Nanobody substitutions against a bacterial BrnT family toxin

Target, a BrnT family toxin: MRISYDPNKSQRNLQERQLAFDEVKDFDWQTAIIWQDTRFDYPEPRFLSLGLLNERLHSLCFTPIEGGIRVISFRKANKREMKQYEQERNVSL

Starting nanobody, numbered sequentially along the chain: QLQLVESGGGLVQAGGSMRLSCAASRNTAQGLVGWHRQAPGKQRELVAKILVSLPIYADSVKGRFTISRDNTKNTVYLQMNSLKVEDTAVYYCAALDLQIRPRYWGQGTQVTVSS

The two are predicted to dock like this:
Amino acid sequence: MRISYDPNKSQRNLQERQLAFDEVKDFDWQTAIIWQDTRFDYPEPRFLSLGLLNERLHSLCFTPIEGGIRVISFRKANKREMKQYEQERNVSL
Amino acid sequence: QLQLVESGGGLVQAGGSMRLSCAASRNTAQGLVGWHRQAPGKQRELVAKILVSLPIYADSVKGRFTISRDNTKNTVYLQMNSLKVEDTAVYYCAALDLQIRPRYWGQGTQVTVSS
């Protein structure tokens, strides 16, 4: 899977959250829940996901690209998102 | 409303190949479409899903199965190669429309792999 991103955003995320965007390569897509973000009229389709990285639930915002994704934001999930994941993971696509 | 029609199932010998089709009644190009399967006495499990152009596979099928999309026909395909007896199941197509839960499921197609 191709992982693309703004290097400045990744560096800031590493500094602020100790989480480089390259770590998305190990994101567990198989058990992730995914849905489209329709809160705004984005210029490209934008998707949200909750999935595991190193046994910890993370929130990933991305847009599909040829052969992969472009990462928009990546962080640990909060308690509300952890509850959402537990409720939806067995009934999601 | 969105209707999904699976086709292409049947009987095949182990080591063989088969292609499943999931035809949608309207455009799903910007959505998530996938295949699940359910073997007798087991829970339904993900096989593969495709988000726009991004394919995602269960570990048990990686390297053997390929999911693809033909947006001109509103159809998603599952090419299954090197089939094993444990691939025997009813295969269901599903699609999301802006929500986490699949809103649309097909009726399923039986795949039987004989030794």

Every structure and outcome here is a computed prediction, and none comes from a binding measurement.

1. Problem: The starting nanobody is the current lead. What happens with A95I and L96Y in CDR3? Solution: The pair is predicted to be very harmful. Binder L96 rests against the target's last residue, L93, which binder A95 only grazes. With both side chains enlarged, the nanobody cannot be placed reliably, perhaps because they crowd that residue.

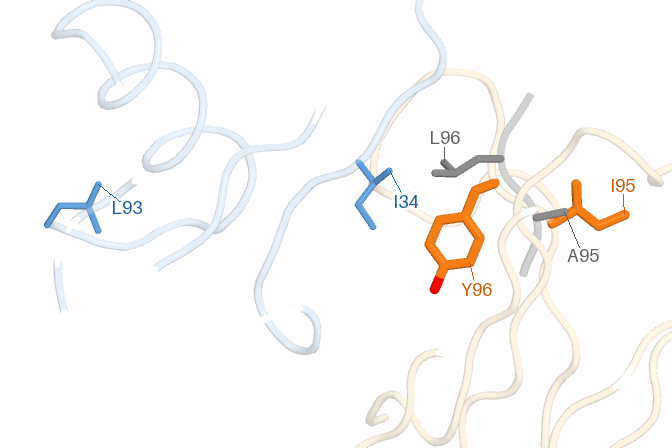
A95I and L96Y near target I34 and L93, with old side chains in gray, new ones in orange and target residues in blue. In every panel, a dashed line is a polar contact in that particular model; a bond that most other predictions lack is treated as absent in the text.

2. Problem: How do L98I and I100L in CDR3 fare? Solution: They are predicted to be harmful. Binder position 98 keeps target T38 and adds packing and a backbone hydrogen bond with target Q36, while binder position 100 trades target I33, W35, Q84 and E88 for I34. The nanobody shifts, and its L32 and H36 lose target L93. Both substitutions merely move a branch, so shape seems to matter here.

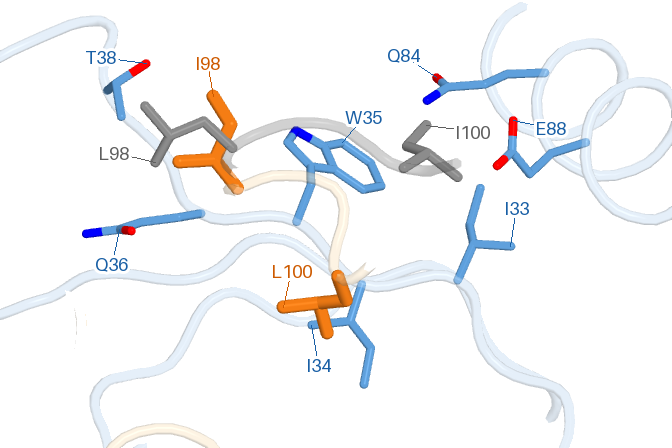
L98I and I100L with target I33 to Q36, T38, Q84 and E88.

3. Problem: What does V52R do in CDR2? Solution: It is predicted to be harmless but no improvement, so it is not kept. The valine lies against target F47, whereas the arginine meets target P45, and binder R103 picks up target S92. These exchanges may roughly cancel.

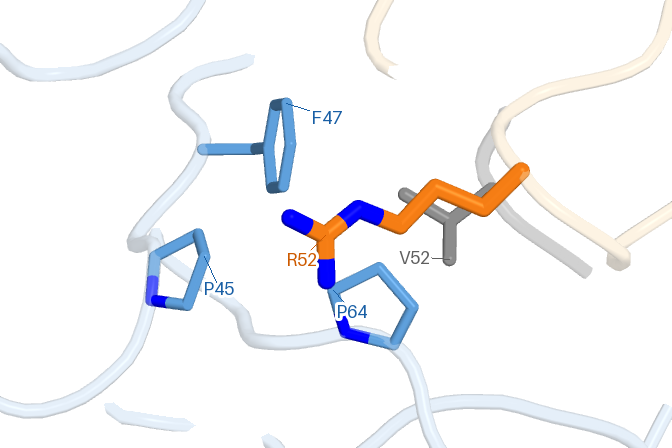
V52R with target P45, F47 and P64.

4. Problem: What follows from L32F and G34R in CDR1? Solution: The predicted effect is very harmful. In the current lead, binder L32 sits against target L93 and binder G34 just brushes it. The new design yields no dependable complex, possibly because a ring and a long charged chain do not fit there.

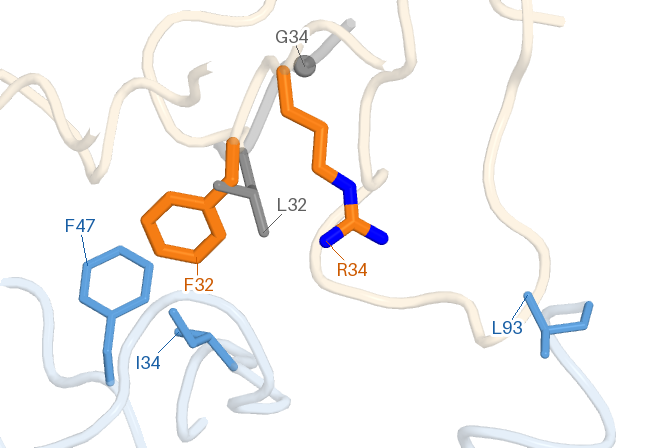
L32F and G34R with target I34, F47 and L93.

5. Problem: What about L32V and G34S at the same positions? Solution: This pair is predicted to be harmful. Binder V32 meets target I34 instead of L93, and binder S34 finds no lasting partner. Binder H36 and K49 also lose target L93, suggesting that even modest changes can disturb the seat for that leucine.

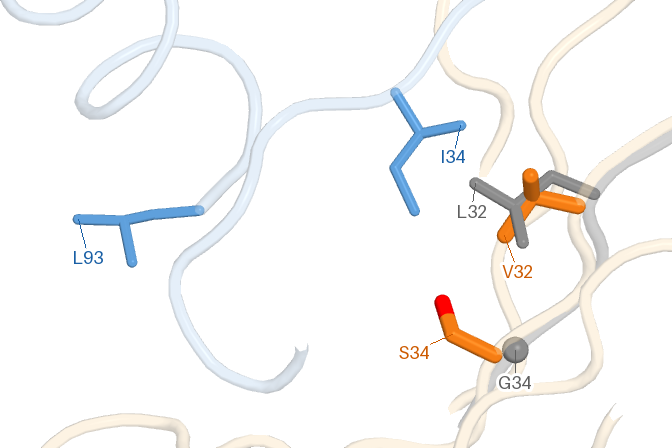
L32V and G34S with target I34 and L93.

6. Problem: How does Q30D in CDR1 combine with V52R? Solution: The combination is predicted to be helpful and becomes the current lead. Binder Q30 skims target Q36, P45 and F47, while its replacement has no persistent contact. Binder R52 covers target P45 as well as F47, and binder R103 gains a hydrogen bond to the backbone of target V91, though binder K49 stops packing against target L93. Since V52R alone is neutral, Q30D appears to matter, by itself or with the arginine, but its own contacts do not show why.

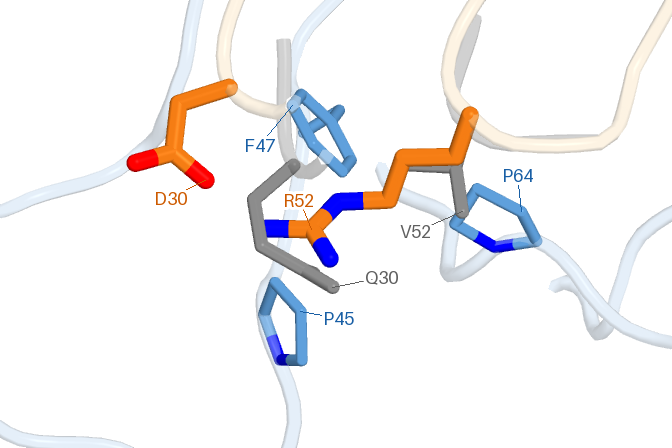
Q30D and V52R with target P45, F47 and P64.

7. Problem: What is the effect of L54N in CDR2? Solution: This substitution is predicted to be very harmful. The leucine nestles against target M1, G68 and I69. Asparagine keeps only target G68, adding a hydrogen bond to its backbone, and binder R52 loses target P45 and F47. The polar bond probably cannot repay the lost hydrophobic packing.

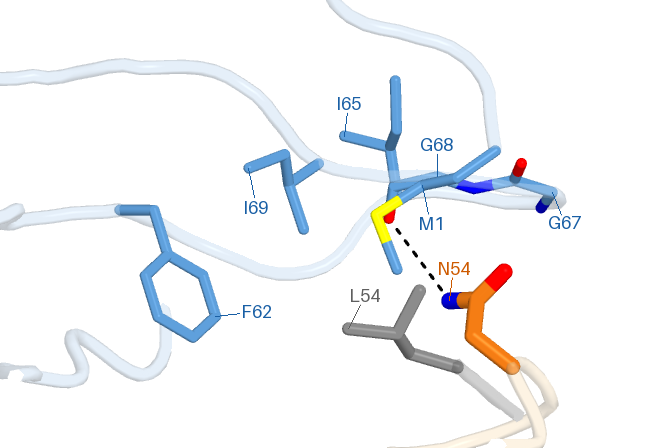
L54N with target M1, F62, G68 and I69.

8. Problem: What do Q99I and R103E do in CDR3? Solution: Together they are predicted to be very harmful. Binder I99 cannot make glutamine's hydrogen bond to target Q36 and hardly reaches target T38. Binder position 103 exchanges hydrogen bonds to the backbone of target V91 and S92 for one to target L93, while binder K49 loses its own bond there. Either the lost amide or the reversed charge could be responsible.

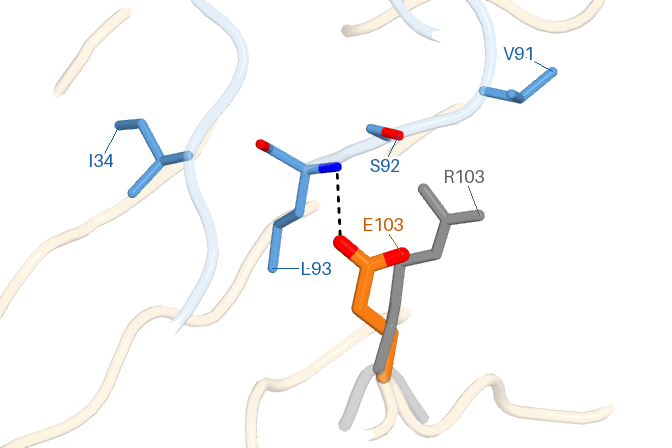
R103E with target V91, S92 and L93, the old binder laid onto the new pose.

9. Problem: How does the design respond to S53G in CDR2 and R101G in CDR3? Solution: The change is predicted to be harmful. Binder S53 has only a glancing contact with target I65, but binder R101 lies against target W35 and forms a salt bridge with target E88. Neither glycine holds a contact, and binder L98 and Q99 lose their hydrogen bonds to target Q36. Removing the arginine is a plausible cause, though it is not tested alone.

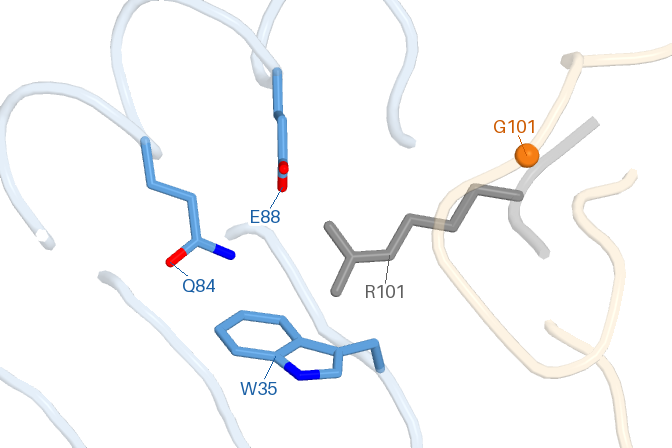
R101G with target W35, Q84 and E88.

10. Problem: What comes of L96E in CDR3? Solution: It is predicted to be helpful and joins the current lead. Glutamate preserves leucine's packing against target L93 and adds a hydrogen bond to that residue's backbone. Binder K49 packs there again, binder R52 reaches target P64 and binder S53 bonds to the backbone of target I65, although other contacts lapse, including binder K49's bond to target W29. A flexible chain with a polar tip may suit the target's terminus.

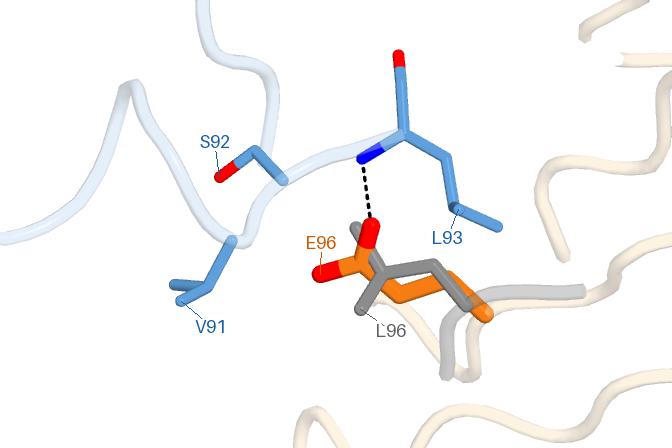
L96E with target V91, S92 and L93.

11. Problem: What happens with L51D in CDR2 and L98I in CDR3? Solution: A very harmful effect is predicted. Binder L51 contacts target F47, F62 and P64, while binder L98 now contacts target I34, W35 and F47 and pairs its backbone with target Q36. After the substitutions, no reliable arrangement emerges. Burying a charge among aromatic rings is probably costly, and isoleucine's branching may contribute.

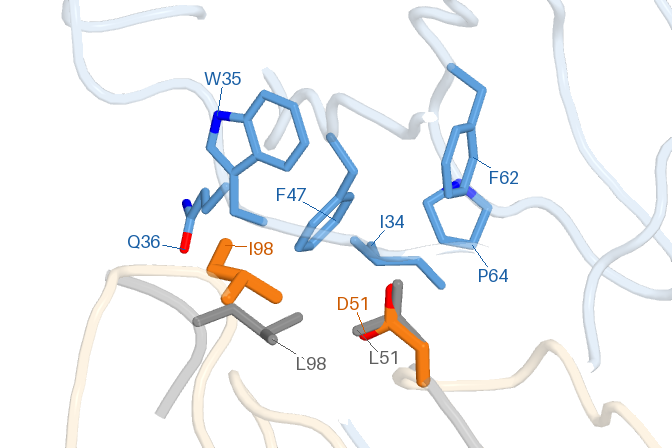
L51D and L98I laid onto the earlier design's pose, with target I34, W35, Q36, F47, F62 and P64.

12. Problem: How do K49I and A58Y in CDR2 fare? Solution: They are predicted to be very harmful. Binder K49 packs against target L93 and hydrogen-bonds to its backbone, while binder A58 scarcely meets target Q30. The altered nanobody cannot be positioned with confidence. Isoleucine's side chain cannot donate that bond, which may matter, as may tyrosine's bulk.

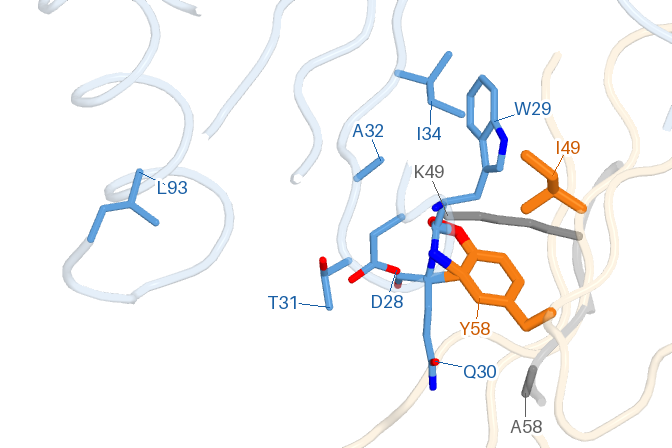
K49I and A58Y with target W29, Q30, A32 and L93.

13. Problem: What follows from Y57S in CDR2 and E96Y in CDR3? Solution: The pair is predicted to be very harmful. Binder position 57 gives up a faint contact with target Q30, and binder position 96 loses both its bond and its packing with target L93. The nanobody moves, and its L32 and H36 leave that leucine too. As in design 1, tyrosine at 96 may fit poorly, though neither design isolates it.

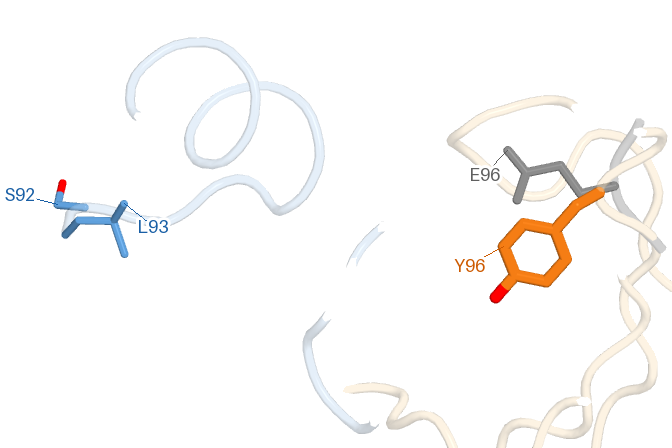
E96Y with target S92 and L93.

14. Problem: What do L51T and I56L do in CDR2? Solution: Their effect is predicted to be very harmful. Binder L51 covers target F47, F62 and P64, and binder I56 leans on target W29. The new design has no trustworthy placement. These aromatic surfaces may need closely fitted hydrophobic partners, a fit either substitution could spoil.

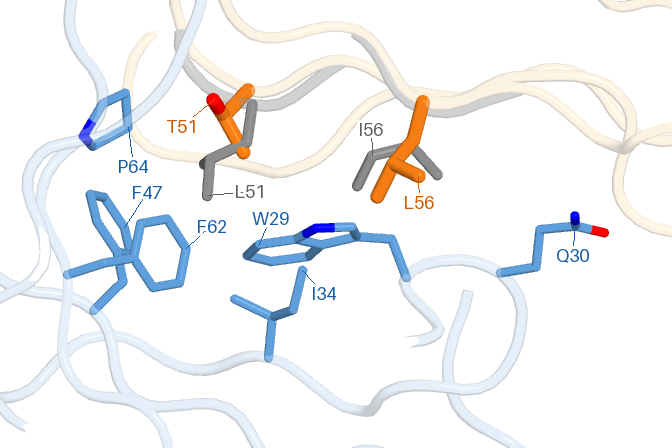
L51T and I56L laid onto the earlier design's pose, with target W29, F47, F62 and P64.

15. Problem: What about A58Y in CDR2 with R103Q in CDR3? Solution: This combination is predicted to be harmful. Tyrosine makes fuller contact with target Q30 than alanine does. Glutamine retains arginine's hydrogen bond to the backbone of target V91 but packs against target L93 instead of V91. The contacts offer no clear explanation, though the lost positive charge may count, as in design 8.

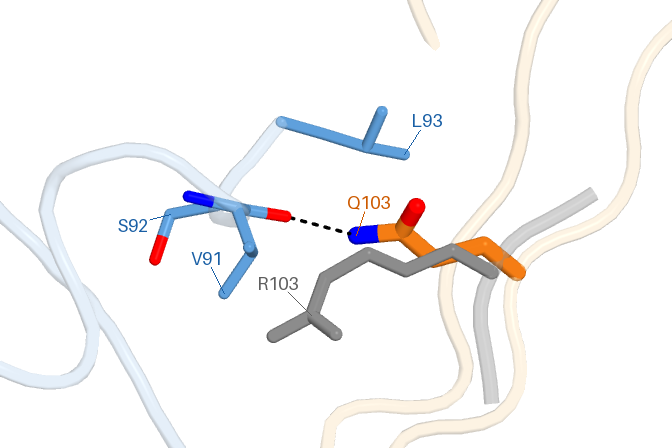
R103Q with target V91, S92 and L93.

16. Problem: What happens with G31M in CDR1 and I100T in CDR3? Solution: The pair is predicted to be helpful, and both enter the current lead. Neither position touches the target consistently, before or after, as binder I100 has already lost its starting contacts. The contacts therefore do not explain the gain, which might reflect loop shape or a less hydrophobic CDR3 surface.

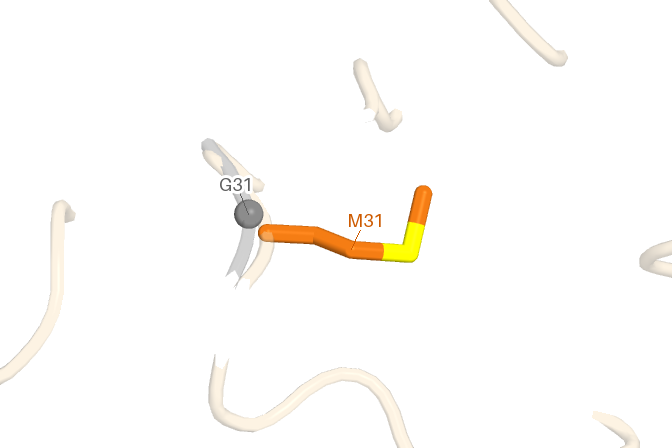
G31M, with no target residue close enough to be drawn.

17. Problem: How do K49R and A58G in CDR2 fare? Solution: They are predicted to be very harmful. Where lysine holds target L93, arginine bonds to the backbone of target W29 and A32. Binder position 58 still only grazes target Q30, while binder H36, R52 and S53 lose contacts with target L93, P64 and I65, respectively. Positive charge alone seems insufficient at 49, although glycine may also loosen the loop.

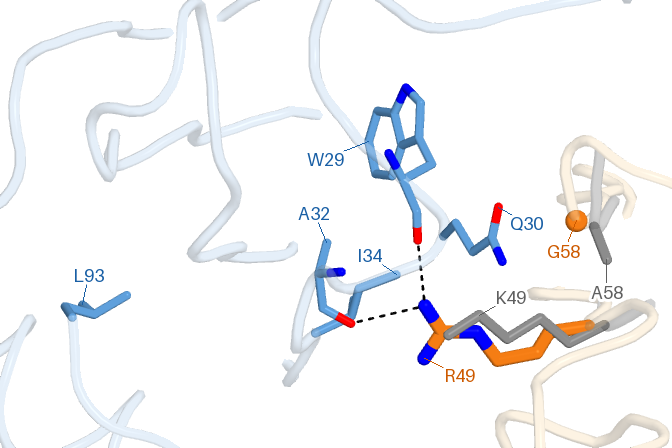
K49R and A58G with target W29, Q30, A32 and L93.

The best overall is design 16, carrying Q30D, G31M, V52R, L96E and I100T. It is predicted to be far better than the start, and its interface is modelled with confidence.

Final nanobody: QLQLVESGGGLVQAGGSMRLSCAASRNTADMLVGWHRQAPGKQRELVAKILRSLPIYADSVKGRFTISRDNTKNTVYLQMNSLKVEDTAVYYCAAEDLQTRPRYWGQGTQVTVSS

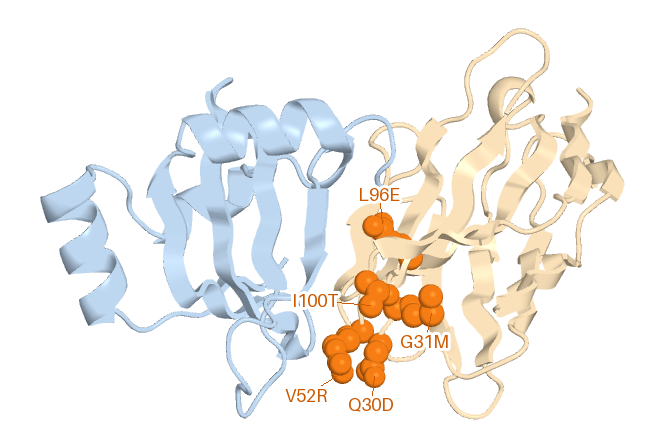
The whole final complex, with the target in pale blue, the binder in pale orange and side chains that differ from the start as orange spheres.

The predictions favor a close-fitting seat for target L93, formed by binder H36, K49, A94, E96 and W105. Lysine at 49 supplies a hydrogen bond to the target backbone. Glutamate is preferred to leucine at 96, although only its packing persists in the final model.

They also favor hydrophobic side chains on the target's nonpolar surface: binder L51 on target F47 and F62, binder L54 on target M1, W29, F62 and I69, binder I56 on target W29, and binder L98 on target I34, W35 and F47. Binder R52 lies across target P45, F47 and P64. Around these, the preferred polar links join binder Q99 and the L98 backbone to target Q36, binder R101 to target E88, and binder S53 and R103 to the backbones of target I65 and V91.

The clearest thing to avoid is asparagine at binder position 54. On evidence from paired substitutions, the predictions also disfavor added bulk around target L93, polar residues at binder position 51, and replacing binder K49, R101 or R103.